Binder design against the methylated-DNA--protein-cysteine methyltransferase of Erysipelotrichaceae

Target sequence: MYFDDYFSPLGKMRITSDGEAITGCWFEDQKQPATKSERSPCPVIVQAKQWLDAYFQGERVPVTFPLRPDGTPFQKEVLATLTNLAYGQTTTYQAVARQMNKGSARAVGRAVARNPILILIPCHRVLGANGKLTGYAGGLARKEALLRREGVL

Starting minibinder: QHRARRRRRTRPRSRALERQIERARRALYRQYSRMQRLYQRFARRGLITPDADRLHFRMARRANRLYNRLRRLERQQ

Folding the sequences together gives this model.
């Protein structure tokens, strides 16, 4: 397991990889699972940093490198569904459950709250009923900032 | 012999390199501290304006450049 640090406009982040795919991307003030890792900007971590630079500069670039979030089969299915959300596109917890034809808004919410790969898997684009932000693993202030950057708010 | 001969050992890095690393760490710490204070100010307001967003981006780019320089120096150990 490899990691490196990235300084985003919204705070310092840590990015992790198994050497082939991104496995984590989160803010330093979040609770994080303890994992033995080596500081190494392996190629896929460099790609993720470049993507984040472009994203924060306002560019709409595709994620062309592999993402491998850990989680239950249900959580992985939720996160996979979220990767289809375009820049500035939002959905709701209920709509995700309906698209998957399984789970509930509450179950989707729990899976989204445990997203290990923030921004790259766009859980900030999932809203509650009536457009409420409700929650975000990185905190509501950051969710709001990301949505405003994308022109949603 | 006041100065150690270097050809036979991988002793601690030179005093010049140590000073460069310390300056790089201090510069990064100062930059990151500024970014955290600014973020906390805007988080309390619940709003990030386009001007604030551009400033945050420029500060972040500088922080990453300082971080990359620090990492480059540390690899010379």
């Amino acid at each position: 397991m490899y990691f490196d640090d990235y300084f985003s406009p919204l705070g310092k982040m840590r990015i992790t990889s198994d050497g082939e795919a991104i496995t984590g991307c989160w803010f330093e003030d979040q609770k994080q699972p303890a994992t033995k890792s080596e500081r190494s900007p392996c190629p896929v971590i460099v790609q993720a940093k470049q993507w984040l630079d472009a994203y924060f500069q306002g560019e709409r670039v595709p994620v062309t490198f592999p993402l491998r979030p850990d989680g239950t089969p249900f959580q992985k299915e939720v996160l996979a569904t979220l990767t289809n959300l375009a820049y500035g596109q939002t959905t709701t917890y209920q709509a995700v459950a309906r698209q998957m034809n399984k789970g509930s808004a509450r179950a989707v919410g729990r899976a989204v709250a445990r997203n290990p790969i923030l921004i790259l898997i766009p859980c900030h684009r999932v809203l509650g009923a009536n457009g409420k932000l409700t929650g975000y693993a990185g905190g509501l202030a950051r969710k709001e900032a990301l949505l405003r950057r994308e022109g949603v708010l | 012999q006041h100065r150690a001969r270097r050809r036979r050992r991988t002793r601690p890095r030179s005093r010049a390199l140590e000073r460069q690393i310390e300056r790089a760490r201090r510069a990064l710490y100062r930059q990151y501290s500024r970014m955290q204070r600014l973020y906390q100010r805007f988080a309390r307001r619940g709003l990030i304006t386009p001007d604030a967003d551009r400033l945050h981006f420029r500060m972040a780019r500088r922080a990453n450049r300082l971080y990359n320089r620090l990492r480059r120096l540390e690899r010379q150990q």

All structures and binding effects described here are predicted by computation rather than measured.

Problem. How do the substitutions Y32V and Y39M, both in the binder's first helix, affect the starting design?

Solution. Predicted binding is reduced. Y32 lies against target F7, K12 and E28 and hydrogen-bonds to E28, whereas the short valine reaches only F7. M39 keeps the contact with target L10 but gives up R142. Either loss could be responsible, and the starting design remains the parent sequence.

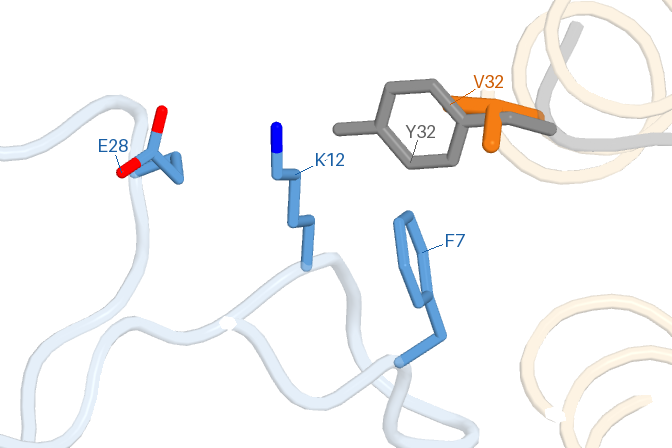
Y32V beside target F7, K12 and E28, with the old side chain gray, the new one orange and target residues blue. Dashes in these pictures mark polar contacts in a single prediction; only those that persist from model to model count as bonds in the text.

Problem. What happens with Y32N, the loop substitution I48T, and D53F and N68R in the second helix?

Solution. Predicted affinity decreases sharply. The mutant cannot be placed reliably on the target, so its contacts are unknown. It gives up the Y32 ring, the isoleucine that rests on target A145, and the salt bridge from binder D53 to target R149, but no single cause can be identified.

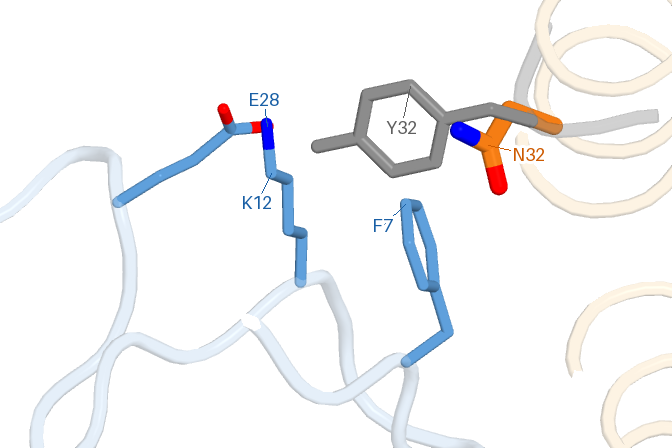
Y32N laid onto the parent's pose, with target F7, K12 and E28.

Problem. What is the effect of Q36S in the first helix with R71Y in the second?

Solution. Predicted binding is essentially unchanged. Tyrosine removes a positive charge next to target R39 and lies against R39 and P41, while binder Y67 and N68 gain hydrogen bonds to R39. However, Y67 stops packing on target D4, and S36 loses a marginal contact with target E28. Gains and losses may cancel, and neither substitution is kept.

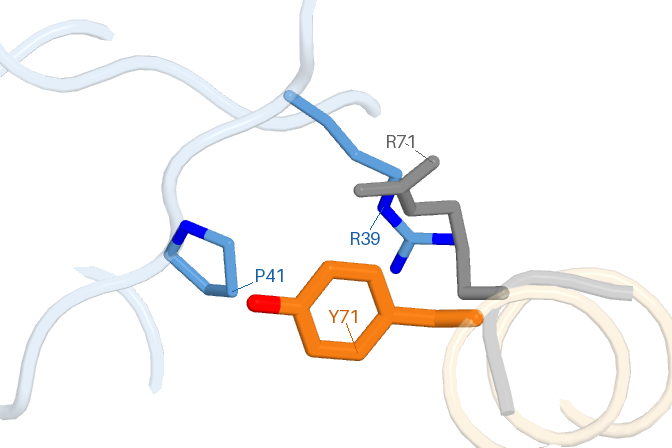
R71Y with target R39 and P41.

Problem. How does a mutant with F57H and N64D, both in the second helix, compare?

Solution. It scores far below the parent sequence and has no dependable modelled pose. In the parent, F57 covers target P9, F56 and Q57, while N64 sits against target Y6 and F7 and hydrogen-bonds to the F7 backbone. Aspartate lacks asparagine's side-chain hydrogen-bond donor, and histidine is more polar than phenylalanine, so either could hurt.

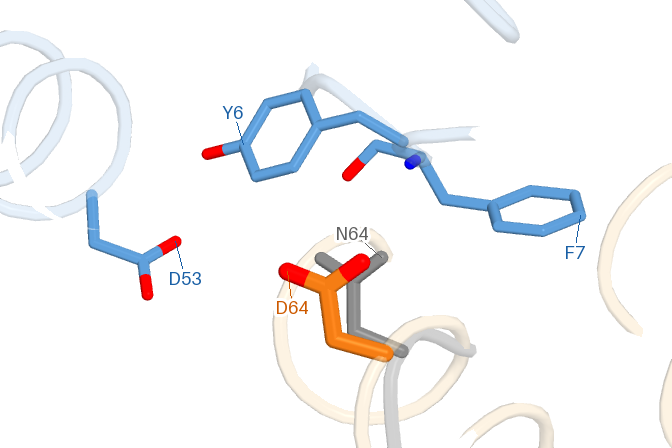
N64D laid onto the parent's pose, with target Y6, F7 and D53.

Problem. What follows from Y32K and F57D in the helices, plus G46D and I48K in the loop?

Solution. Predicted binding is greatly reduced, and no trustworthy complex emerges. Charges replace the side chains that cover target F7, P9 and A145, and burying charge against nonpolar surface is usually costly. Removing the loop glycine may also strain the binder's turn.

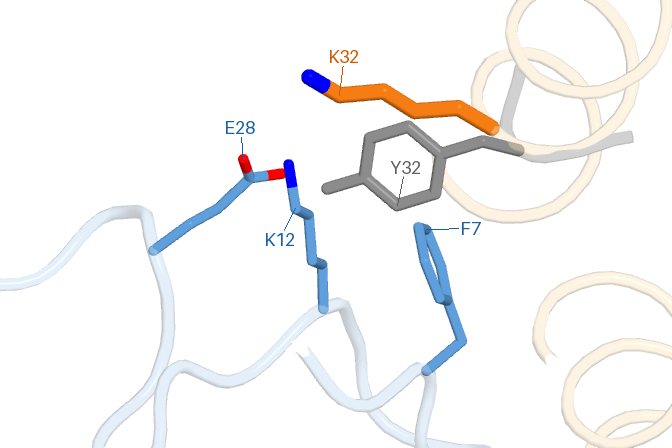
Y32K laid onto the parent's pose, with target F7, K12 and E28.

Problem. How does the binder respond to Y32T, L47M, D53E and Y67H?

Solution. Predicted affinity decreases. E53 preserves the salt bridge to target R149, but T32, like valine, reaches only target F7. H67 still hydrogen-bonds to target D4 and touches F7, yet loses D5 and the hydrogen bond to target R39. M47 drops a faint contact with target R148. The reduced reach at the two tyrosine positions is a plausible cause.

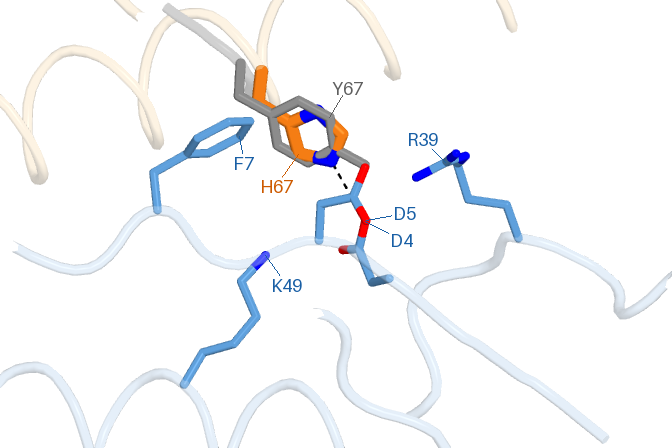
Y67H with target D4, D5, F7, R39 and K49.

Problem. Where does a mutant carrying M35L, D53F, F57V and Y67F stand?

Solution. It scores well below the parent sequence, with its placement unresolved. Phenylalanine at binder position 67 has no hydroxyl to offer target D4 or R39. That may matter, but the salt bridge to target R149 and the ring over target P9 disappear at the same time.

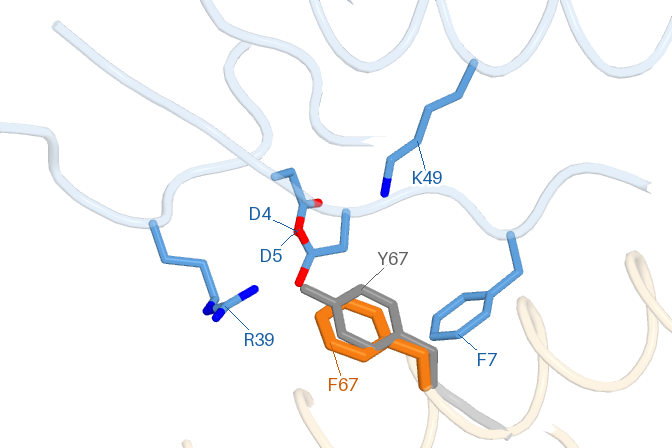
Y67F laid onto the parent's pose, with target D4, D5, F7, R39 and K49.

Problem. What do Y32L, L47H, A60P and A63R do together?

Solution. Predicted binding is strongly reduced, leaving no credible pose. In the parent's second helix, A60 fits against target S8 and P9, and A63 against target F7. Proline tends to break a helix, arginine may not fit where alanine does, and L32 cannot hydrogen-bond to target E28.

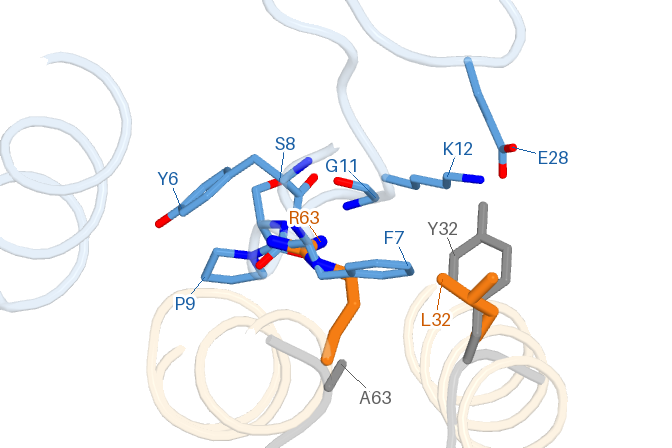
Y32L and A63R laid onto the parent's pose, with target residues including F7, S8, P9, K12 and E28.

Problem. How do D53L, F57V, A60L and A63L along the second helix change the prediction?

Solution. Predicted affinity decreases steeply, and the mutant's position on the target is uncertain. All the new side chains are hydrophobic, but shape also counts. Leucines in place of the alanines may crowd target F7, S8 and P9, although the other substitutions could contribute.

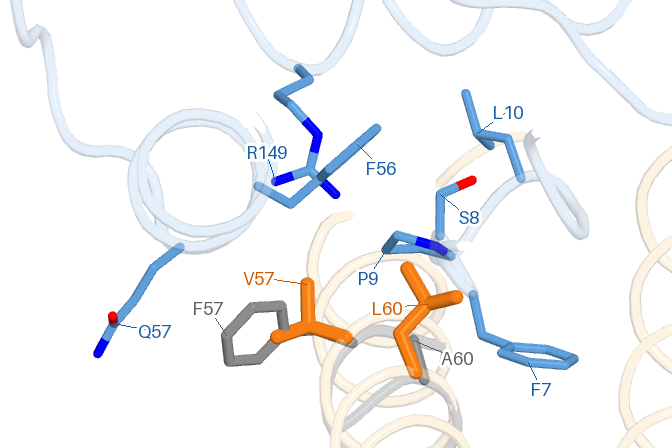
A60L and F57V laid onto the parent's pose, with target residues including F7, S8, P9 and F56.

Problem. What results from M35H, L47Y, H56Y and N64L?

Solution. The mutant scores far below the parent sequence, without a reliable bound structure. Leucine is close to asparagine in size, but its side chain cannot hydrogen-bond to the backbone of target F7. That is one candidate explanation, alongside the larger ring introduced at binder position 56, next to target P9.

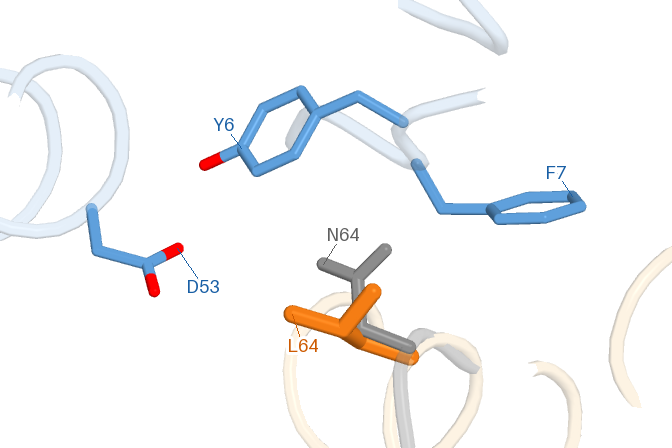
N64L laid onto the parent's pose, with target Y6, F7 and D53.

Problem. What is the combined effect of D53N and A60G in the second helix?

Solution. Predicted binding is greatly reduced, and no clear pose is found. N53 cannot form a salt bridge with target R149 and offers little nonpolar surface in exchange. G60 removes the methyl group that meets target S8 and P9, and may loosen the helix. Their separate effects are unknown.

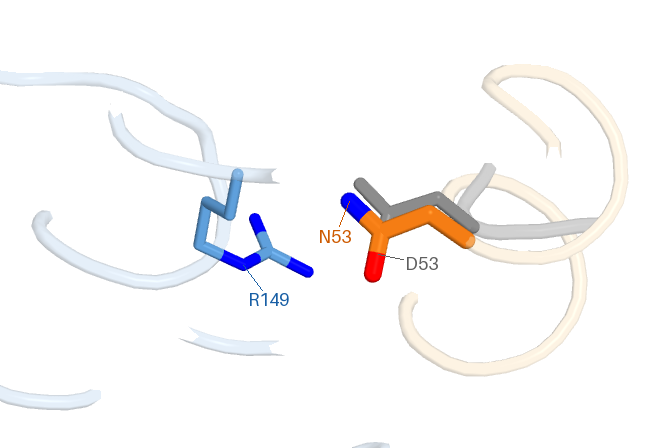
D53N laid onto the parent's pose, with target R149.

Problem. How does the design fare with Y39F in the first helix and F57V in the second?

Solution. Predicted binding is improved. F39 keeps target L10 and R142 and adds A141, suggesting that this site suits a ring without a hydroxyl. V57 holds on to target P9 but loses F56 and Q57, so its contacts alone explain no gain. F57V also appears in two low-scoring mutants, which shows how companions can obscure a substitution's effect. Neither change is tested alone, and both enter the parent sequence.

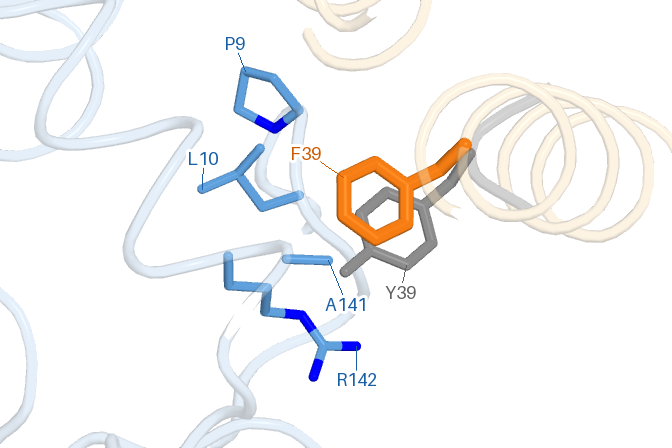
Y39F with target P9, L10, A141 and R142.

Problem. What happens when Q1M, R3Y, D53F and H56M are added to this parent sequence?

Solution. Predicted affinity increases. F53 trades the salt bridge for packing against target L10, F56 and R149, and M56 takes over the histidine's contact with target P9. Binder L47 settles against target R148, while contacts with target A141 and A145 are lost. M1 and Y3 make no lasting contact. Better nonpolar coverage may explain the gain, although D53F accompanies large losses in earlier mutants, so context probably matters. All four substitutions are carried forward.

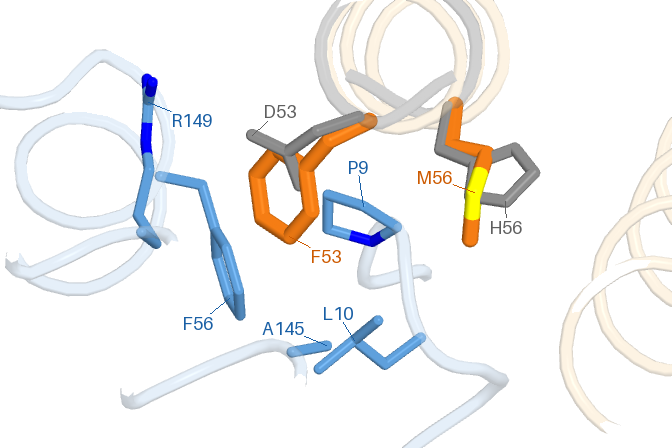
D53F and H56M with target P9, L10, F56, A145 and R149.

Problem. What is the effect of H2M near the N-terminus with P50R in the second helix?

Solution. Predicted binding is about the same. Neither position engages the target consistently before or after, which fits the result. The parent sequence stays as it is.

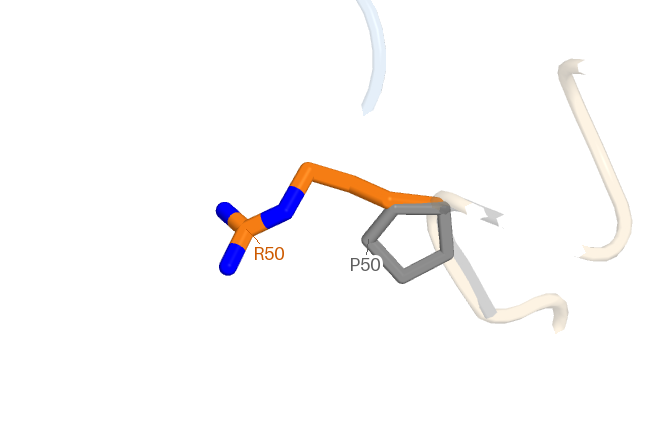
P50R, with no target residue close enough to be drawn.

Problem. How do A4S near the N-terminus and A60G in the second helix affect the parent sequence?

Solution. The mutant scores level with it and is not adopted. S4 makes no stable contact, and G60 leaves target S8 and P9, merely grazing F7. The methyl group therefore seems dispensable here. The earlier loss with A60G may reflect its partner D53N or the different parent.

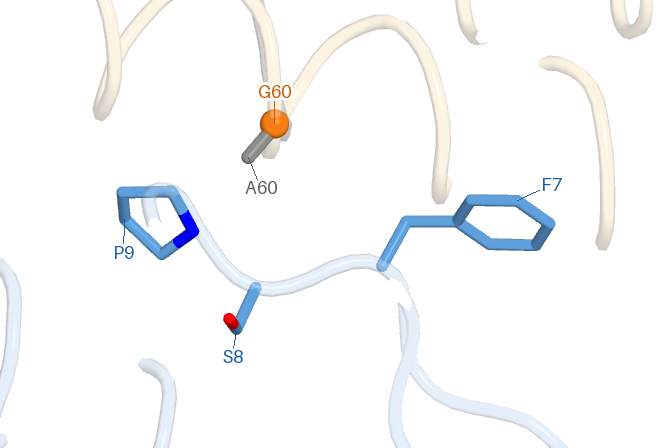
A60G with target F7, S8 and P9.

Problem. What comes of Y32V, F53M, V57L and N64M?

Solution. Predicted affinity decreases markedly, and the complex cannot be modelled with confidence. The new side chains can replace neither Y32's hydrogen bond to target E28 nor N64's to the target F7 backbone. Those losses are plausible causes, though the changes beside target F56 may add to them.

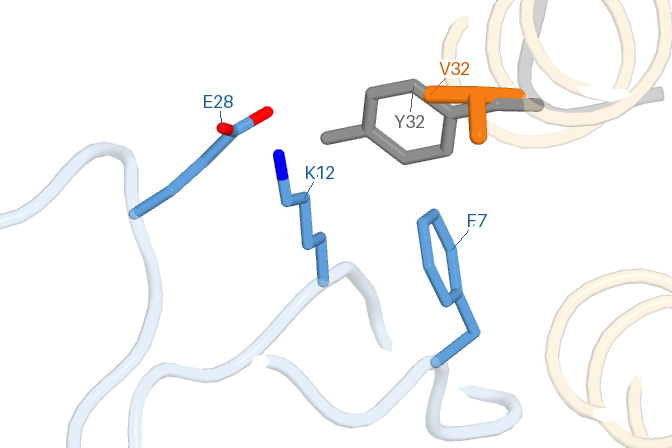
Y32V laid onto the parent's pose, with target F7, K12 and E28.

Problem. How does a mutant with L28V in the first helix and A60W, A63L and N64Y in the second compare?

Solution. It scores far below the parent sequence. The binder shifts, with W60 reaching target P9, L10, F56 and R149. Y64 hydrogen-bonds to target Y6 and meets P9, D53, F56 and Q57. Meanwhile V28 leaves target F7, L63 only brushes it, and Y32 exchanges target E28 for G11 and the K12 backbone. The bulky side chains probably force a poorer fit despite their new contacts.

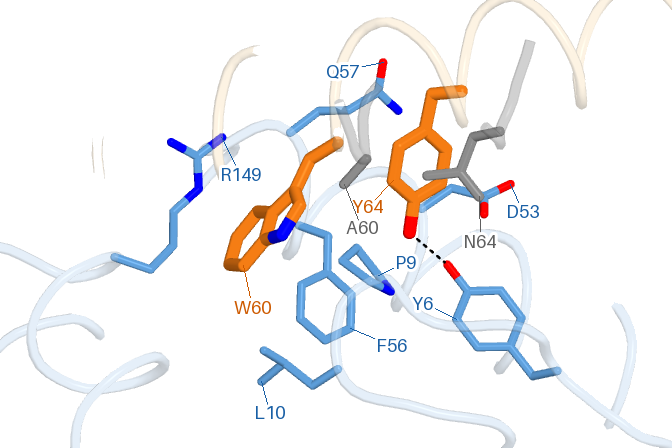
N64Y and A60W with the old binder laid onto the new pose, beside target residues including Y6, P9, L10 and F56.

The best design overall carries Q1M, R3Y, Y39F, D53F, H56M and F57V. It scores above the starting design, and its interface is predicted with confidence.

Final sequence: MHYARRRRRTRPRSRALERQIERARRALYRQYSRMQRLFQRFARRGLITPDAFRLMVRMARRANRLYNRLRRLERQQ

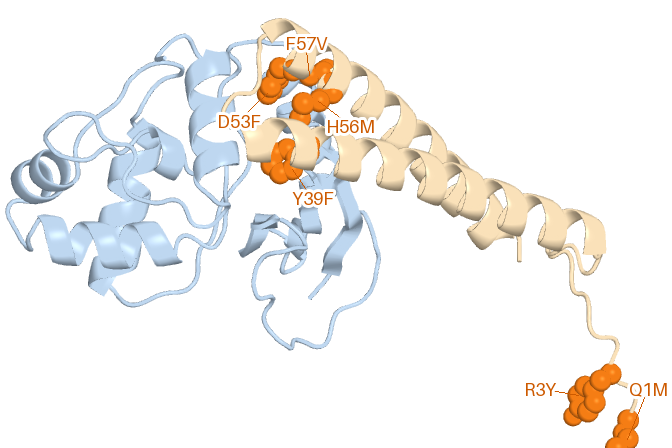
The whole final complex, with the target pale blue, the binder pale orange and side chains that differ from the start as orange spheres.

The predictions favor a binder that surrounds target F7 with L28, Y32, A63, N64 and Y67, combining close packing with hydrogen bonds. Tyrosine suits position 32, reaching target E28, and position 67, reaching target D4 and R39. Asparagine at 64 pairs with the F7 backbone. Every mutant replacing one of these three scores lower, although always in company with other substitutions.

Around target P9, L10 and F56, the predictions favor nonpolar side chains: phenylalanine at binder positions 39 and 53, methionine at 56 and valine at 57. In that setting, a salt bridge to target R149 is not required. They also favor small residues at 60 and 63. The changes to avoid, as far as these combined substitutions show, are bulk at those two positions, proline at 60, charge against the nonpolar patch, and loss of the hydrogen-bonding side chains around target F7.